User: How can a nanobody grip a surface where charged side chains sit right beside greasy ones? The target is a bacterial EthD domain-containing protein, and the site spans helices and strands that mix both kinds of chemistry.

Target sequence: MIKLSILLARKKELSHEEFVTYHKTNHAQLFASIPVVKKYVKKYVQCHSLLENPPGLPAPAYDGITEIWLDDMEALGKVFTDEQYMAIIRPDEGKFIDLQGCSFLISTENQVI

Starting nanobody: QVQLQESGGGLVQAGSSLRLACAATGSLLSLFSVGWYRQAPGKQRGMVAIIYRDGDTYYADSVKGRFTISRDNAKNTVYLQMNSLKPEDTATYYCHAVTMTYVGGKLPIDDYWGQGTQVTVSS

In silico complex, binder last:
Amino acid sequence: MIKLSILLARKKELSHEEFVTYHKTNHAQLFASIPVVKKYVKKYVQCHSLLENPPGLPAPAYDGITEIWLDDMEALGKVFTDEQYMAIIRPDEGKFIDLQGCSFLISTENQVI
Amino acid sequence: QVQLQESGGGLVQAGSSLRLACAATGSLLSLFSVGWYRQAPGKQRGMVAIIYRDGDTYYADSVKGRFTISRDNAKNTVYLQMNSLKPEDTATYYCHAVTMTYVGGKLPIDDYWGQGTQVTVSS
Repeated sequence: MIKLSILLARKKELSHEEFVTYHKTNHAQLFASIPVVKKYVKKYVQCHSLLENPPGLPAPAYDGITEIWLDDMEALGKVFTDEQYMAIIRPDEGKFIDLQGCSFLISTENQVI
Repeated sequence: QVQLQESGGGLVQAGSSLRLACAATGSLLSLFSVGWYRQAPGKQRGMVAIIYRDGDTYYADSVKGRFTISRDNAKNTVYLQMNSLKPEDTATYYCHAVTMTYVGGKLPIDDYWGQGTQVTVSS
């Protein structure tokens, strides 16, 4: 089991609220509709930053995190090379995400609690 | 350069079988996920079947149970066995090979299409 984490920066034209709304509604529905996603993505979670961090922490560096669980790197490849995924999901990201401002991490989990 | 050559198309009657082949030069197909796609006149290109690098397969609902995709790495060829053909299976069938690697935090994608082979199923 691996997890892809995408730390998301919104497009400059959007407010944080506009970004969150589009992510939760339009993009979520498109992502979940793709047959390869239904077959290989084990879990899909959208995290959105709160407007402020507590005193003592810097302001949030990102607007959110997309987290995608897959069995392995082959499963990740199957999703990301899918014709429908490339034709539908990747262009839709360009409507609300500043892709150059995003960071990517592929990781494994150790659940302690 | 990777080149894909489809073969095995033709004109057949409904209920017949055909076997399409996608042979590659310039690289090993074992490094790729390989799919068959089809496009009828006036329609968008649609997925028919995919065989992934690990041997897992995926089929469109309209062909499940009738079509079988398989890989022969020794011949550097991927096949589509099409049984119980119907007039609605009439289309140009395209082979598509795609691979993604993970290099230096990047996920580069390379893909290649064949020229297509015509399948016509008469009623």

Model: It has to cover the nonpolar surface without leaving buried charges unpaired. Every verdict on binding here is computed from a modelled interface, so neither structures nor outcomes are measured. Numbering is sequential along each chain and follows no antibody scheme.

At the start, the binder's CDR2 forms salt bridges from R53 to target E74 and from D54 and D56 to target K78. In CDR3, V98, M100, L107 and I109 gather around target F80 and T81, while framework R45 pairs with target E83.

User: What do the binder mutations Y58E and M100I do together?

Model: The variant is predicted to bind more weakly than the start. Binder E58 replaces tyrosine's packing against target K39 with a salt bridge. Binder I100 keeps target F80 and T81 but loses L76 and G77, which methionine reaches. Binder D56 also loses its hydrogen bond to target Y40, and binder Y102 leaves target I106. These losses may outweigh the new charge pair.

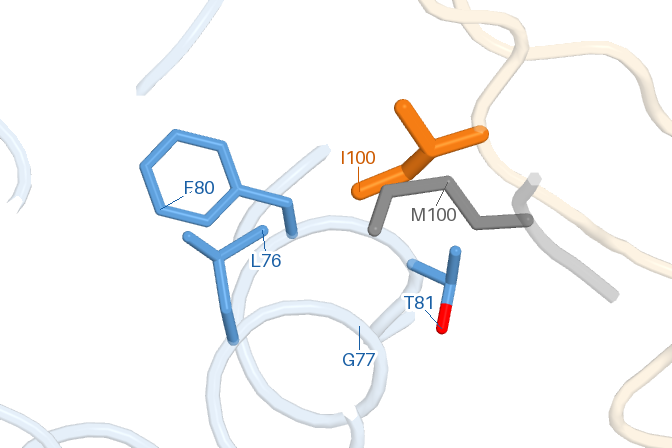
M100I is shown with the old side chain in gray, the new one in orange, and target L76, G77, F80 and T81 in blue. These views use one predicted model apiece and draw its polar contacts as dashes; only those that persist from model to model count as bonds in the text.

User: How about V98I with Y102Q?

Model: Computed binding goes down sharply. In the starting CDR3, V98 rests on target T81 and Y102 on target I106. The variant has no reliable placement, so its contacts cannot be read. Losing the aromatic ring could matter, but the pair does not separate the two mutations.

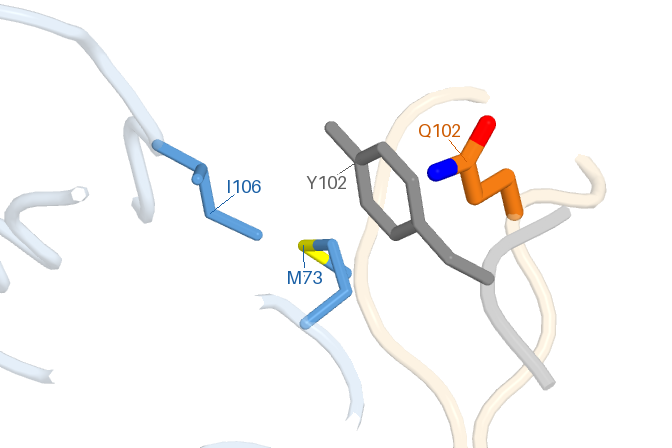
Y102Q is shown with target M73 and I106.

User: And D56L with M100L?

Model: This scores far below the start, with no dependable pose. Leucine at binder position 56 can make neither aspartate's salt bridge to target K78 nor its hydrogen bond to Y40. That is a plausible cost, though binder M100's packing against the target helix is altered at the same time.

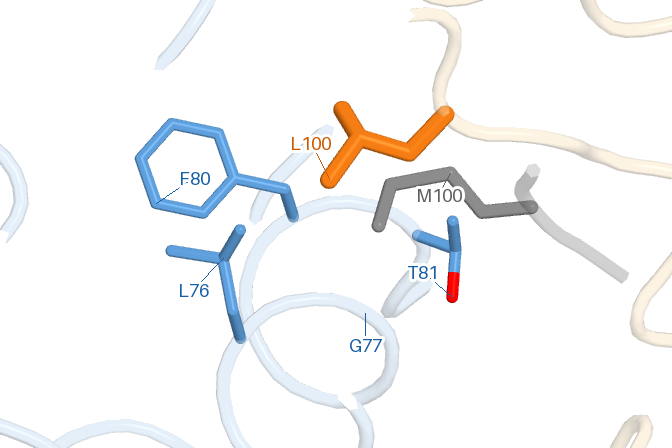
M100L appears beside target L76, G77, F80 and T81.

User: What happens with D56S and L107V?

Model: The calculation strongly disfavors them and leaves the binding geometry uncertain. Serine keeps binder position 56 polar but removes the charge facing target K78, while valine shortens the CDR3 side chain lying against target F80. Either could contribute.

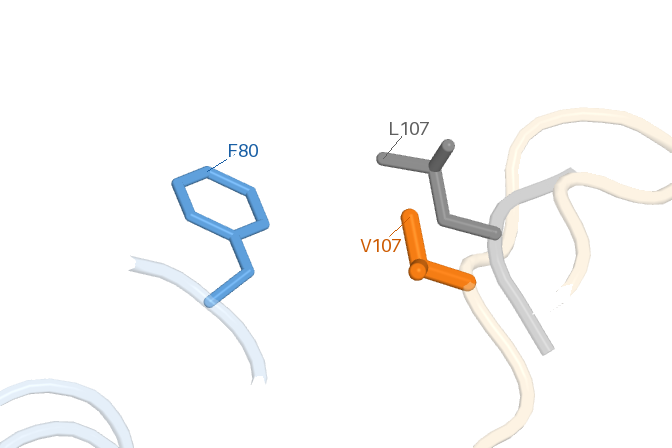
L107V is shown near target F80, with the variant laid onto the earlier design's pose.

User: What about D56E with V98M?

Model: The variant is predicted to bind much more weakly and cannot be placed with confidence. Glutamate preserves the charge facing target K78 but extends it by a carbon, and methionine puts a longer, flexible chain where valine meets target T81. Keeping the charge is not enough in this combination.

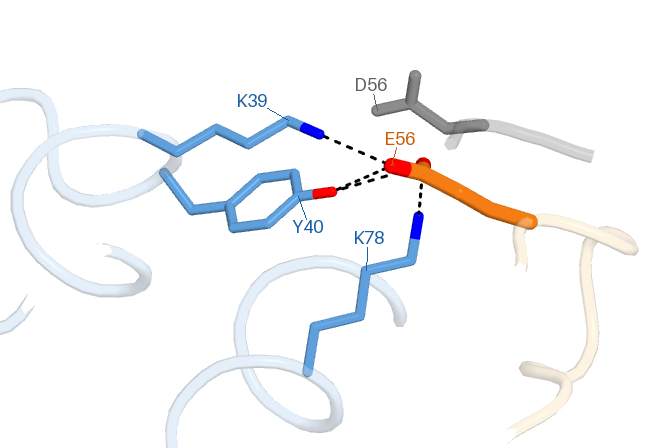
D56E is drawn with target K39, Y40 and K78.

User: How does Y52F fare alone?

Model: It scores below the start. This CDR2 tyrosine lies against target Y40 and K78, and phenylalanine removes only its hydroxyl. That group may suit the polar surroundings, but the pose is too uncertain to show what is lost.

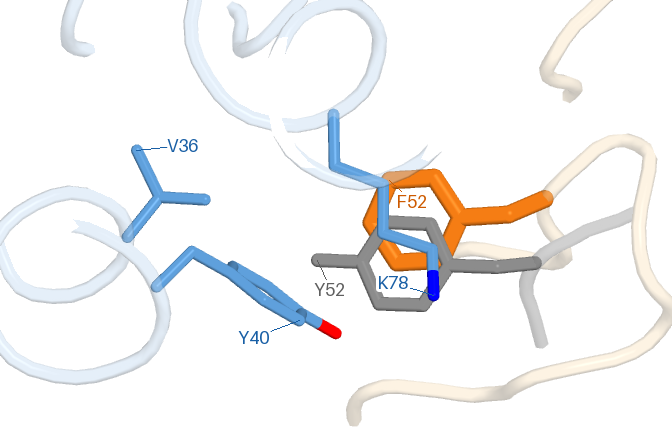
Y52F is shown with target V36, Y40 and K78.

User: And V98I by itself?

Model: Computed binding goes up, and this becomes the running best. With an extra carbon, binder I98 keeps target T81 and also reaches M86, suggesting a better-filled hydrophobic gap. Binder Y102 gains a hydrogen bond to the backbone of target F104, although binder D56 loses its bond to target Y40 and binder Y58 leaves target K39. This also points to Y102Q, alone or in combination, as the earlier pair's problem.

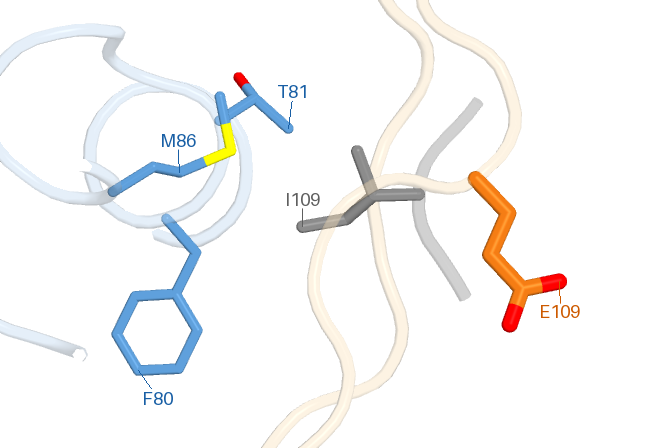
I109E, a separate mutation considered next, is shown near target F80, T81 and M86, with its variant laid onto the earlier design's pose.

User: Going back to the starting design, what do Y58T and I109E do?

Model: That variant scores far below the start and has no trustworthy pose. Threonine removes the binder ring lying against target K39, and glutamate puts a charge where isoleucine touches target T81 and M86. Burying that charge is probably costly, though neither mutation is isolated. Only V98I is carried forward.

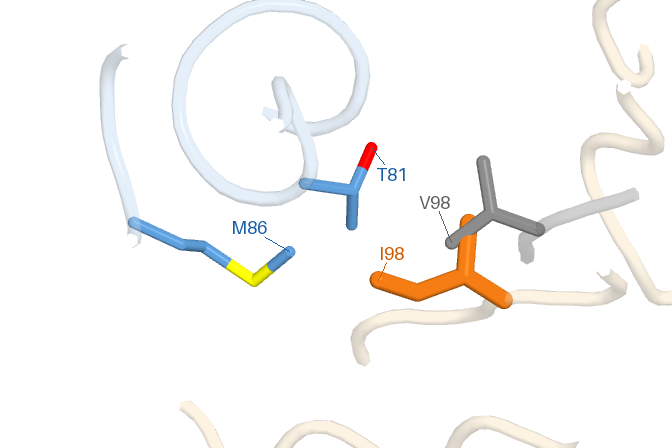
V98I is shown beside target T81 and M86.

User: From that running best, what do Y58K and I98V do?

Model: The pair is disfavored by the calculation. Binder K58 gains a salt bridge to target D82 where tyrosine has no steady partner, but valine gives up target M86. CDR3 also loses hydrogen bonds to the target backbone, from Y102 and G105 to target F104 and from K106 to target C102. The new salt bridge apparently cannot compensate.

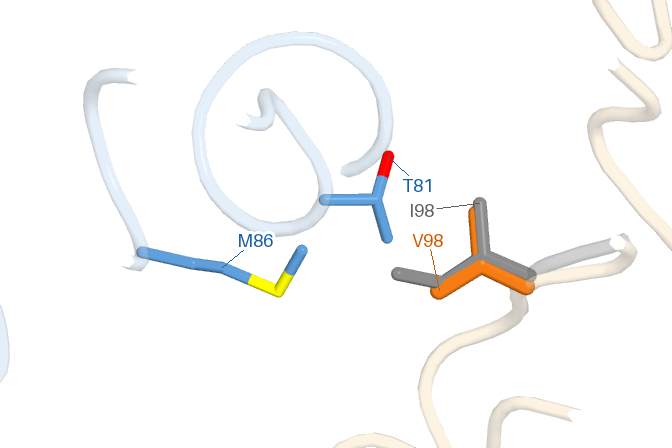
I98V is drawn with target T81 and M86.

User: What about G105R with K106A?

Model: Computed binding goes down. Binder G105's backbone hydrogen bond with target F104 gives way to a glancing contact from arginine, and A106 lacks lysine's bond to the backbone of target C102. Binder Y102 loses its hold on target F104 and I106, and binder L107 leaves target L4, although CDR2 gains contacts with target K39 and Y40. Glycine may permit a loop shape that fits against the strand, but both mutations could matter.

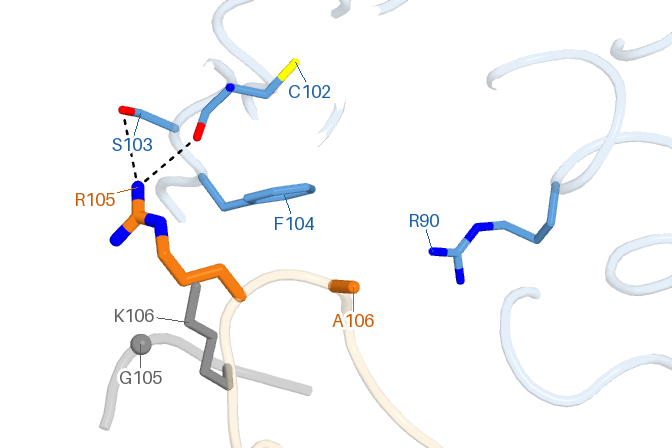
K106A and G105R are shown with target R90, C102, S103 and F104, with the old binder laid onto the new pose.

User: And T99R with M100L?

Model: This variant is predicted to bind more tightly, and both CDR3 mutations join the running best. Binder R99 only grazes target T81, as threonine does, and L100 covers the same target L76, G77 and F80 as methionine. The contacts do not explain the gain or show which mutation supplies it.

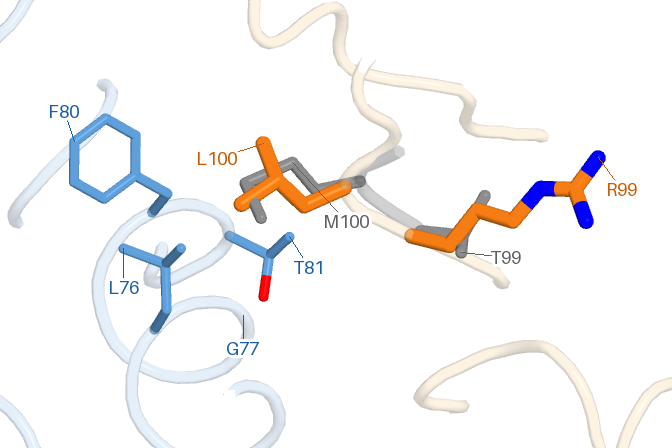
M100L and T99R appear with target L76, G77, F80 and T81.

User: What does Y58K do alongside D111Q?

Model: The calculation favors the pair, and both are carried forward. Binder K58 again forms a salt bridge with target D82, this time with binder I98 in place. Position 111 in CDR3 has no lasting target contact before or after. The bridge is the visible gain, but removing aspartate's charge may also help.

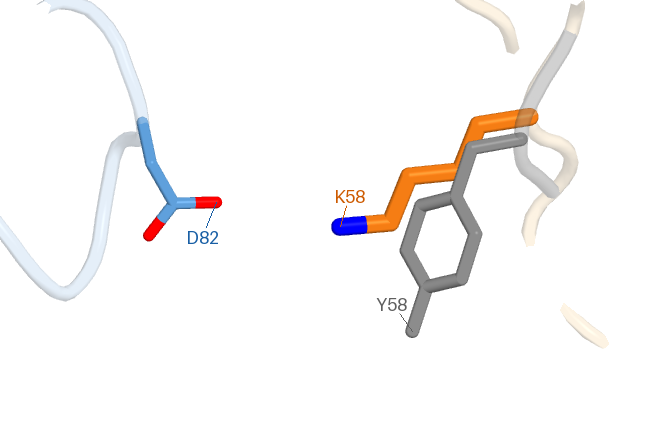
Y58K is shown with target D82.

User: How do I98V and L107V fare together?

Model: They score far below the running best. Binder V98 keeps target T81 but loses M86, and binder V107 keeps target F80 and F104 but loses L4. Both side chains remain hydrophobic, so the likely problem is their shorter reach.

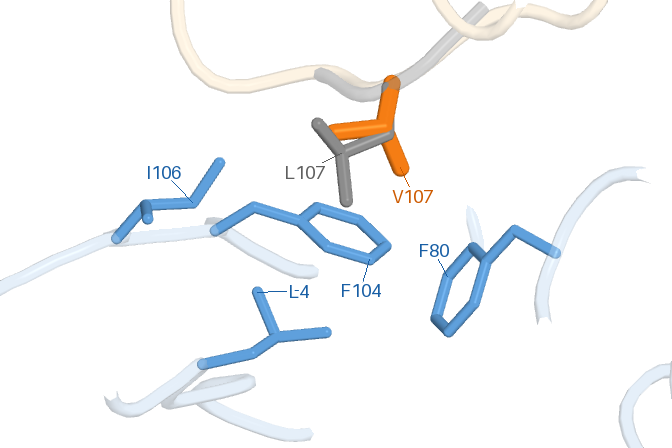
L107V is drawn among target L4, F80, F104 and I106.

User: And L107V with Y52H?

Model: Predicted binding is weaker than for the running best. Histidine at binder position 52 still lies against target K78, while V107 again falls short of target L4. That recurring loss suggests leucine's length is useful, though histidine may carry its own cost.

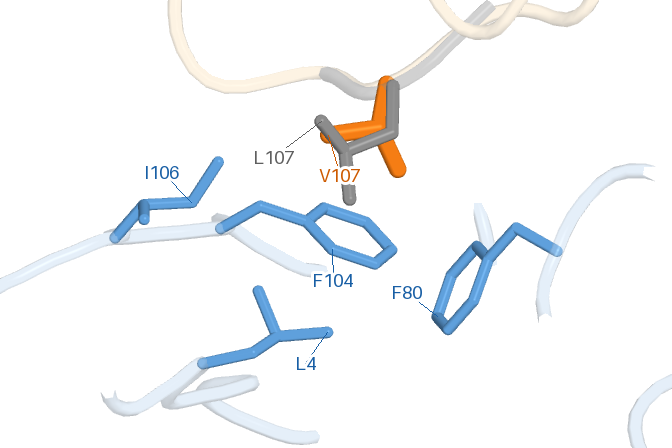
L107V in this variant is shown with target L4, F80, F104 and I106.

User: What happens with D54E and Y102D?

Model: Computed binding drops steeply, and no convincing pose emerges. D54E lengthens the binder side chain paired with target K78. Y102D replaces a residue that covers target F104 and I106, and hydrogen-bonds to the F104 backbone, with a short acid. That seems a poor match for a nonpolar strand surface, although the two effects are not separated.

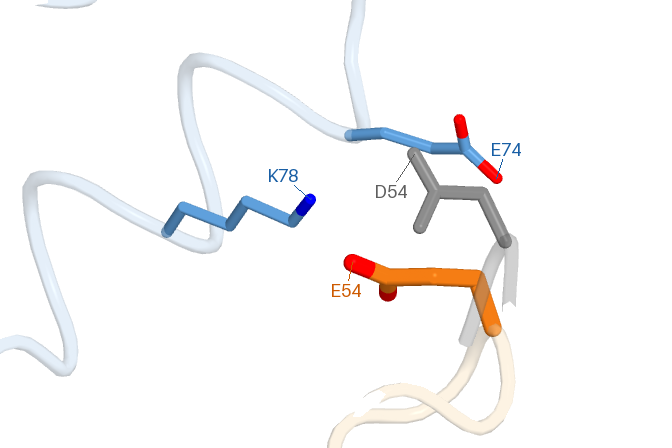
D54E appears beside target E74 and K78.

User: What about L28I?

Model: Computed binding is essentially unchanged, and the running best keeps leucine. Neither side chain at this CDR1 position makes steady contact with the target, which fits a neutral swap.

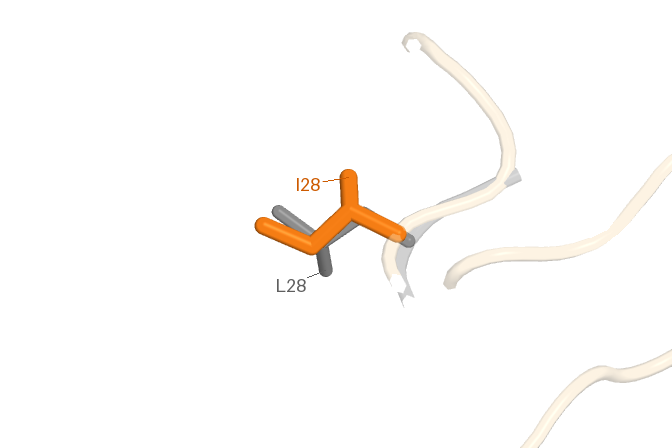
L28I is shown with no target residue close enough to draw.

User: And I98A?

Model: It scores below the running best. Alanine still touches target T81 but cannot reach M86. Binder I109 takes up contact with that methionine, while binder Y102 loses target I106. A neighbor's packing apparently does not replace what isoleucine supplies from position 98.

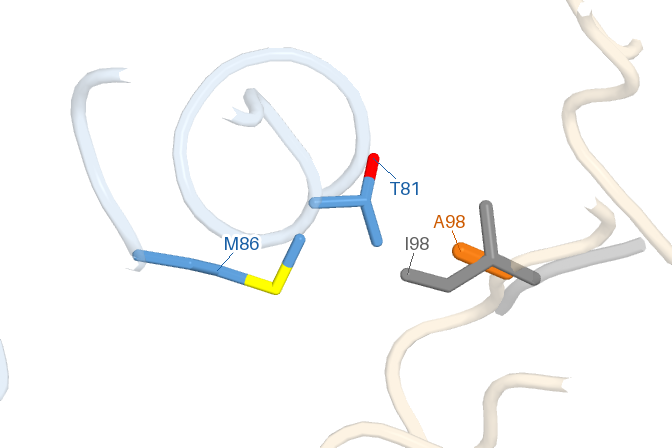
I98A is drawn with target T81 and M86.

User: What do K58D and I98V do?

Model: The variant is predicted to bind more weakly. Reversing the charge at binder position 58 switches its salt bridge from target D82 to target K39. Binder V98 again loses target M86, which binder I109 picks up. Either charge can thus find a partner, and the accompanying valine prevents a clean comparison between them.

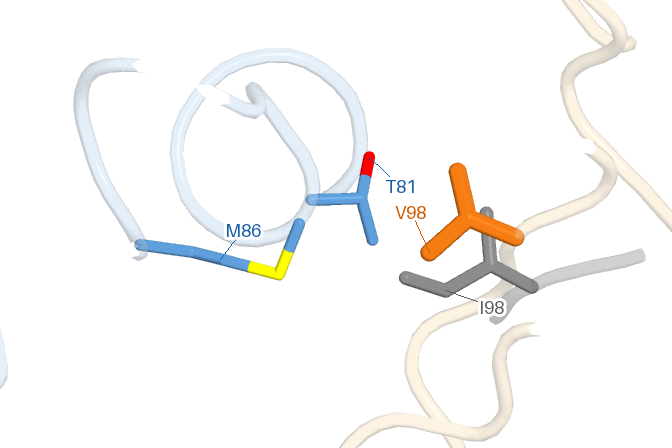
I98V in this variant is shown beside target T81 and M86.

User: Which design is best overall, and what does this target want from a binder?

Model: The best carries Y58K, V98I, T99R, M100L and D111Q. It is predicted to bind far more tightly than the start, with a confidently modelled interface.

Final nanobody: QVQLQESGGGLVQAGSSLRLACAATGSLLSLFSVGWYRQAPGKQRGMVAIIYRDGDTKYADSVKGRFTISRDNAKNTVYLQMNSLKPEDTATYYCHAIRLTYVGGKLPIDQYWGQGTQVTVSS

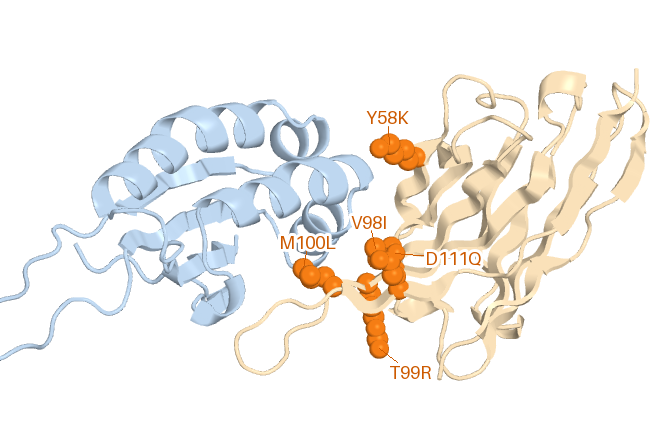
The whole final complex is shown with the target in pale blue, the binder in pale orange, and side chains that differ from the start as orange spheres.

The predictions favor a CDR3 whose hydrophobic side chains have enough reach: I98 against target T81 and M86, L100 against target L76, G77 and F80, Y102 against target F104 and I106, and L107 against target L4, F80 and F104. Isoleucine at 98 has the clearest support because single mutations isolate it. Binder Y102, G105 and K106 add hydrogen bonds to the target backbone.

In CDR2, they favor complementary charges, with R53 facing target E74, D54 and D56 facing target K78, and K58 facing target D82, along with tyrosine at 52.

They argue against shortening binder positions 98 or 107, replacing the aspartates at 54 and 56, putting acids at 102 or 109, and disturbing G105 and K106. Most of those cautions rest on paired mutations, so each position's share remains uncertain.